# Fitting a nanobody to a RelE/ParE family toxin

The binder covers a largely hydrophobic patch of beta strands, its polar borders and the nearby C-terminal tail of a type II toxin-antitoxin system RelE/ParE family toxin from Rhodovulum sulfidophilum. All structures here are computed predictions, and outcomes come from scoring their interfaces, not from measurement.

Target sequence: MKIVRTKRYLKDLKRIRATEAEAEAVEQMIATNPEAGDVIQGLRGVRKIRFGLRNKGKSGGGRAIYFLMVNDDVAIMITAYMKKEQSDLTTTQRKAILKMLEDLHDD

Starting nanobody, numbered sequentially along the chain: QVKLQESGGGLVQPGESLTLSCAVSVRGISPLLMGWYRQAPGKQREMVASILYEGVTIYLDSVKGRFTVSRDNTKNTVKLQMNSLKPEDTAIYYCNAAIFLDGAFGEYWGQGTQVTVSS

Each round alters the running best, which is replaced only by a superior variant.

## Round 1

The binder's Leu52, in CDR2, rests on target Val4, Thr6 and Ile76, and its Tyr53 on target Leu104. What does p.Leu52Gln/p.Tyr53Leu do?

Result: The pair is predicted to diminish binding sharply, and no reliable pose emerges. Polar glutamine may suit the hydrophobic strands poorly, though neither change is isolated.

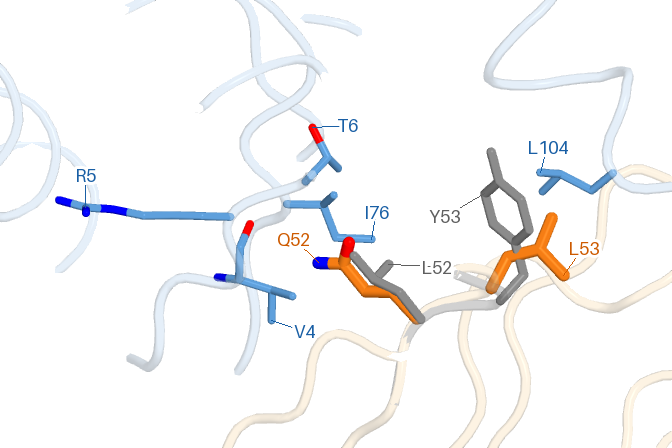
The p.Leu52Gln/p.Tyr53Leu variant laid onto the earlier pose near target Val4, Ile76 and Leu104, with old side chains gray, new ones orange and target residues blue. Dashes in these pictures mark polar contacts in a single prediction; the text goes by what most predictions agree on, which may be fewer bonds.

## Round 2

In CDR3, Phe105 covers target Leu68 and Val70, while Glu107 hydrogen-bonds to target Asn71. How does p.Phe105Met/p.Glu107Trp fare?

Result: It is far inferior by the score and cannot be placed confidently. Giving up both the Phe105 ring and a polar partner may be responsible.

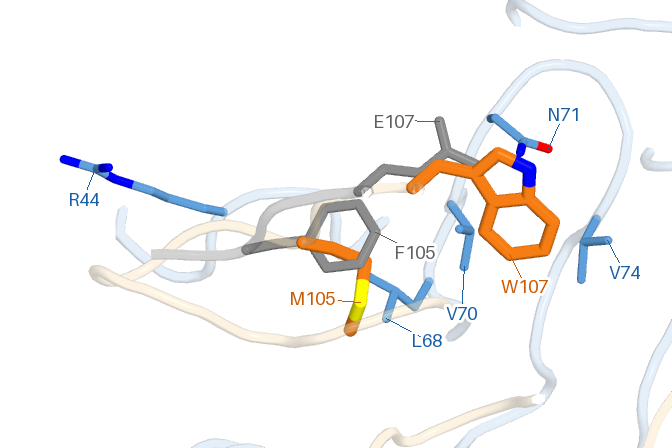
The p.Phe105Met/p.Glu107Trp changes beside target Leu68, Val70 and Asn71.

## Round 3

Leu33 of CDR1 sits against target Val74 and Ile76. What follows from p.Leu33Tyr?

Result: Much weaker binding is predicted, with no dependable pose. The ring is probably too bulky here.

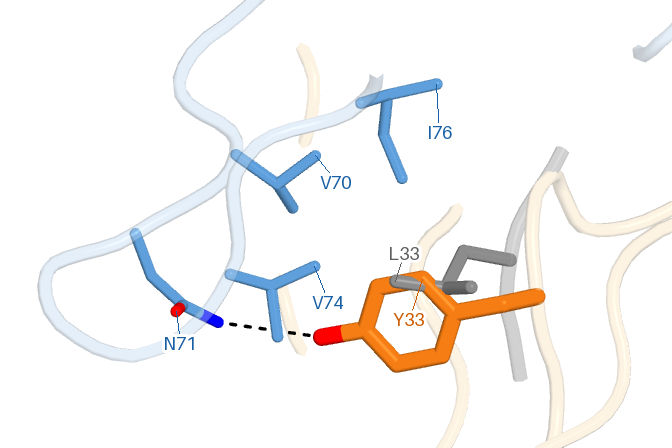
The p.Leu33Tyr change near target Val74 and Ile76.

## Round 4

With binder Phe105 lying on target Leu68 and Val70, what is the effect of p.Phe105Trp?

Result: It is predicted to boost binding and is carried forward. Trp105 keeps both contacts, reaches target His105 and hydrogen-bonds to the backbone of target Arg44. Indole likely suits this border because it combines a hydrophobic face with an NH donor.

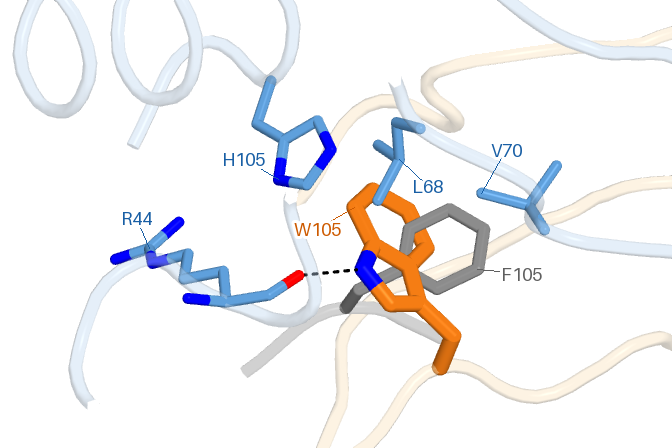
The p.Phe105Trp change among target Arg44, Leu68, Val70 and His105.

## Round 5

Glu54 of CDR2 touches target Thr6 and hydrogen-bonds to the backbone of target Lys7. What happens when p.Glu54Asp shortens it?

Result: The variant is inferior by the score. Asp54 still bonds to Lys7, but binder Tyr37 loses target Asp73 and binder Ile58 loses target Lys2. The shorter reach may strain contacts elsewhere.

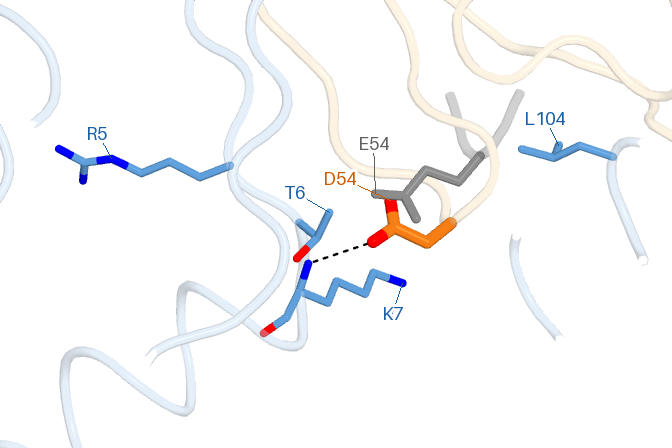
The p.Glu54Asp change beside target Thr6 and Lys7.

## Round 6

What if the same glutamate, next to target Thr6 and Lys7, turns hydrophobic through p.Glu54Ile?

Result: The nanobody is predicted to bind more weakly. Ile54 meets target Leu104 instead, and the Lys7 hydrogen bond disappears, a plausible cause.

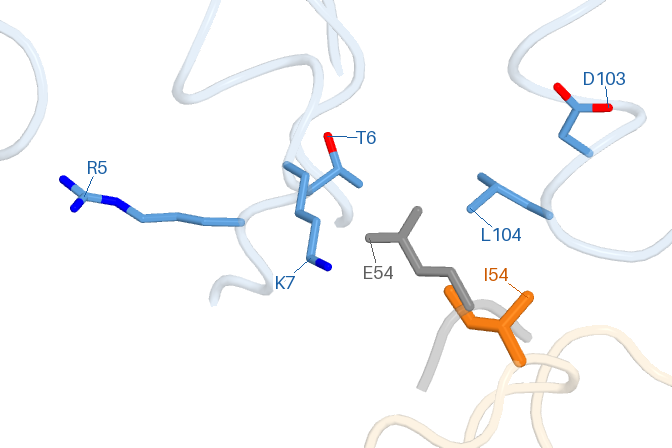
The p.Glu54Ile change with target Thr6, Lys7 and Leu104.

## Round 7

In CDR1, Ser30 shares a backbone hydrogen bond with target His105, and Leu32 contacts target Ile76 and Leu104. How does p.Ser30Gln/p.Leu32Gln compare?

Result: By the score it is far inferior, and its placement is uncertain. Putting an amide between two hydrophobic residues is a likely cost, but either change could contribute.

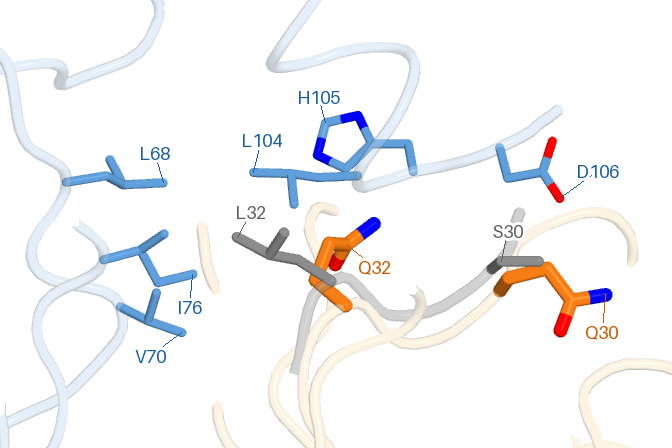
The p.Ser30Gln/p.Leu32Gln changes near target Ile76, Leu104 and His105.

## Round 8

Binder Tyr53 leans on target Asp103 and Leu104, and framework Ile58 on target Lys2 and Val4. What does p.Tyr53Met/p.Ile58Leu bring?

Result: Binding is predicted to diminish. Leu58 keeps both partners, whereas Met53 retains only Leu104. Reduced contact with the tail may matter, as may the altered branching at 58.

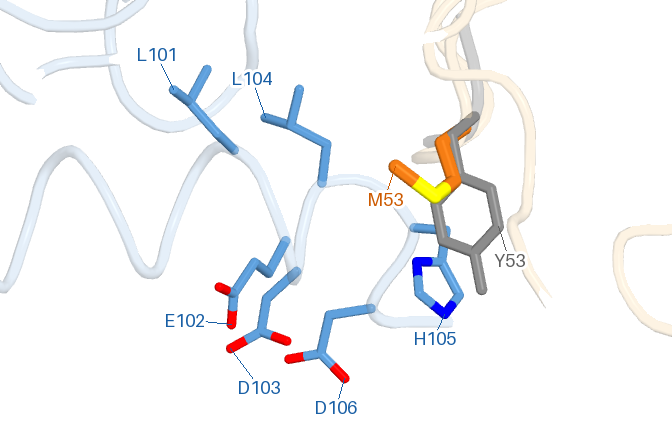
The p.Tyr53Met change beside target Asp103 and Leu104.

## Round 9

Ile29 of CDR1 grazes target His105, and Phe100 of CDR3 lies against target Arg44 and His105. What comes of p.Ile29Leu/p.Phe100Met?

Result: This variant is predicted to bind far more weakly. Leu29 contacts His105, and Met100 keeps both partners while adding a backbone hydrogen bond to His105. The contacts do not explain the drop.

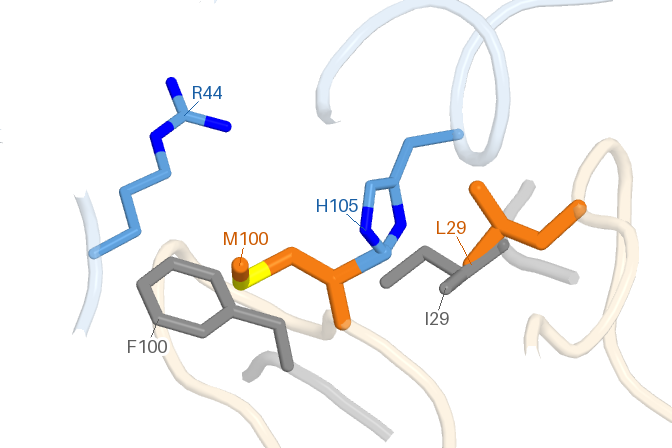
The p.Ile29Leu/p.Phe100Met changes with target Arg44 and His105.

## Round 10

Binder Tyr53 touches target Asp103 and Leu104, while binder Trp105 engages target Arg44, Leu68, Val70 and His105. Where does p.Tyr53Arg/p.Trp105Phe lead?

Result: The score is about level, so the running best stays. Arg53 hydrogen-bonds to the Asp103 backbone and touches Leu104, while Phe105 holds only Leu68 and Val70. Since round 4 favors tryptophan, arginine probably offsets its removal.

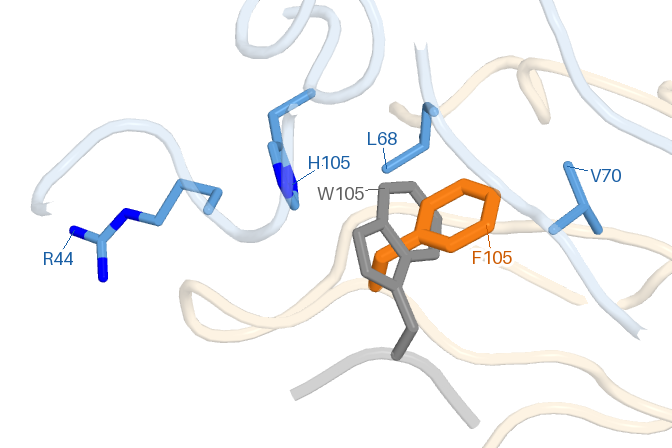
The p.Trp105Phe change among target Arg44, Leu68, Val70 and His105.

## Round 11

What happens when p.Tyr53Glu replaces the binder's ring beside target Asp103 and Leu104?

Result: Predicted binding diminishes greatly, leaving no trustworthy pose. The target's acidic tail probably repels the added negative charge.

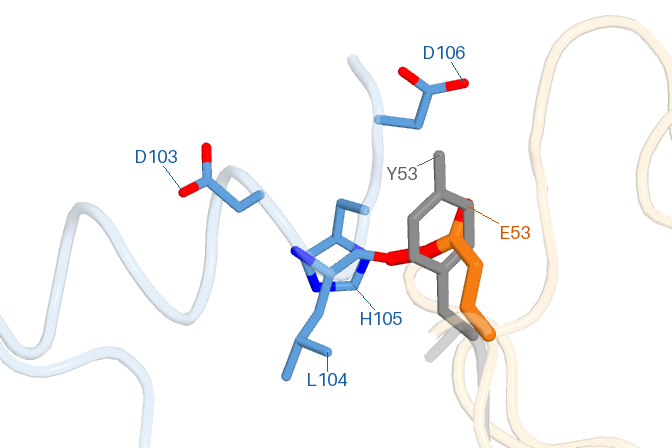
The p.Tyr53Glu change near target Asp103, Leu104 and Asp106.

## Round 12

Binder Ser30 bonds to the backbone of target His105, and binder Tyr53 meets target Asp103 and Leu104. How does p.Ser30Gly/p.Tyr53Leu perform?

Result: It is inferior by the score. The binder shifts, with Leu53 touching Asp103 and Gly30 only brushing it. A more flexible loop and a smaller side chain may hold the tail less well.

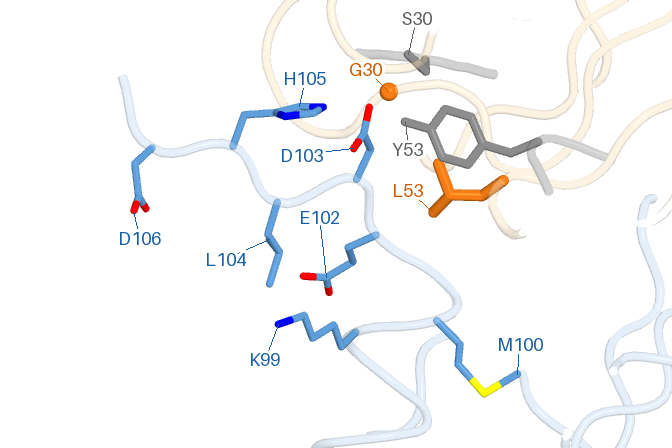
The p.Ser30Gly/p.Tyr53Leu changes along target Asp103, Leu104 and His105.

## Round 13

Binder Tyr53, against target Asp103 and Leu104, loses only its hydroxyl in p.Tyr53Phe. What is the effect?

Result: Predicted binding is essentially unchanged, and tyrosine stays. Phe53 makes no lasting target contact, suggesting that the tyrosine's contacts contribute little.

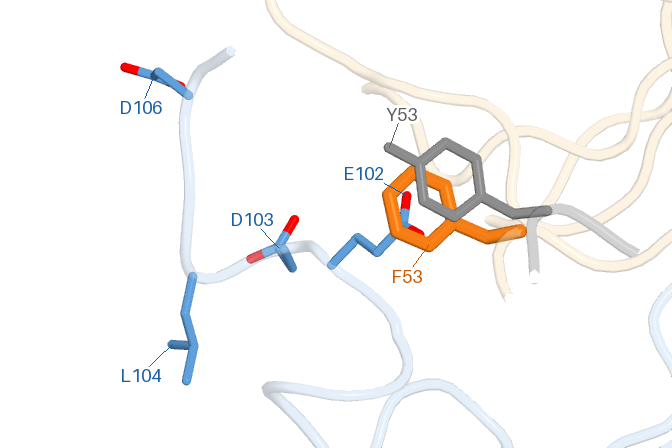
The p.Tyr53Phe change near target Asp103 and Leu104.

## Round 14

Binder Ser30 pairs with the backbone of target His105, and binder Trp105 spans target Arg44, Leu68, Val70 and His105. What does p.Ser30Arg/p.Trp105Phe yield?

Result: Weaker binding is predicted. Arg30 contacts target Leu104 and pairs with its backbone, while Phe105 loses Arg44 and His105. Removing tryptophan could alone account for the decline.

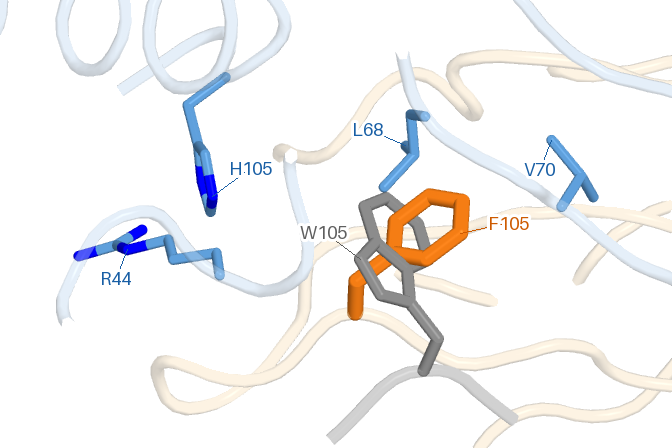
The p.Trp105Phe change beside target Arg44, Leu68 and Val70.

## Round 15

Binder Leu33 now rests on target Val74. How does p.Leu33Phe turn out?

Result: It is far inferior by the score, without a convincing pose. Tyrosine fares similarly in round 3, which points to ring size more than the hydroxyl.

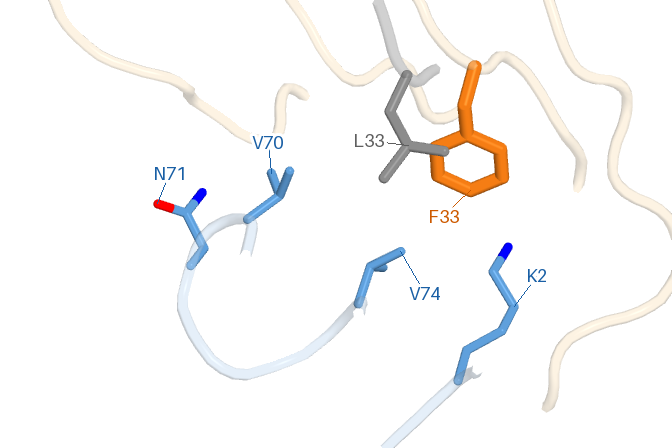
The p.Leu33Phe change near target Val70, Asn71 and Val74.

## Round 16

Binder Tyr53 contacts target Asp103 and Leu104, and binder Glu107 hydrogen-bonds to target Asn71 close to the like-charged Asp73. What does p.Tyr53Arg/p.Glu107Gln do?

Result: The variant is predicted to bind more tightly and becomes the running best. Arg53 forms a salt bridge with Asp103 and hydrogen-bonds to the backbones of target Met100 and Glu102. Gln107 keeps Asn71 and adds a bond to the backbone of target Val70. Both changes plausibly improve the charge match, though their shares are not separated.

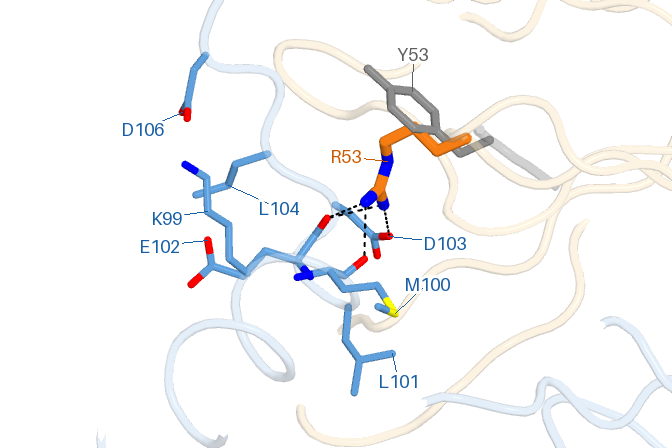
The p.Tyr53Arg change with target Met100, Glu102 and Asp103.

## What does this target want from a binder?

The overall best, p.Tyr53Arg/p.Phe105Trp/p.Glu107Gln, is far superior to the start by the score, and its interface is predicted with moderate confidence.

Final sequence: QVKLQESGGGLVQPGESLTLSCAVSVRGISPLLMGWYRQAPGKQREMVASILREGVTIYLDSVKGRFTVSRDNTKNTVKLQMNSLKPEDTAIYYCNAAIFLDGAWGQYWGQGTQVTVSS

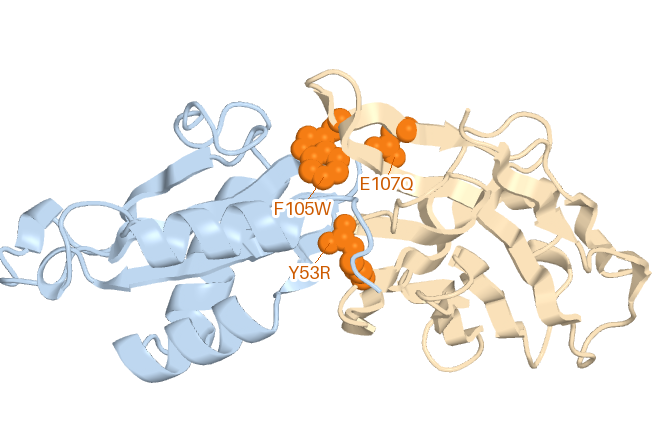
The final complex, with the target pale blue, the binder pale orange and side chains that differ from the start as orange spheres.

The predictions favor a hydrophobic center, with binder Leu32, Leu33 and Leu52 covering target Val4, Val74 and Ile76. Tryptophan at binder position 105 extends this over target Leu68 and Val70 while bonding to the Arg44 backbone, and binder Phe100 also lies against Arg44.

Around the rim, they favor matched polar groups: Arg53 toward the target's acidic tail, neutral Gln107 beside target Asn71, and Glu54 at target Lys7. The framework contributes Ile58 on target Lys2 and Val4, along with two residues never varied: Tyr37, bonded to target Asp73, and Asp61, salt-bridged to target Lys2.

The predictions argue against aromatic rings at binder position 33, negative charge at 53, and aspartate or isoleucine at 54. Glutamine at 32 or 52 and methionine at 100 also look risky, though each appears only alongside another change.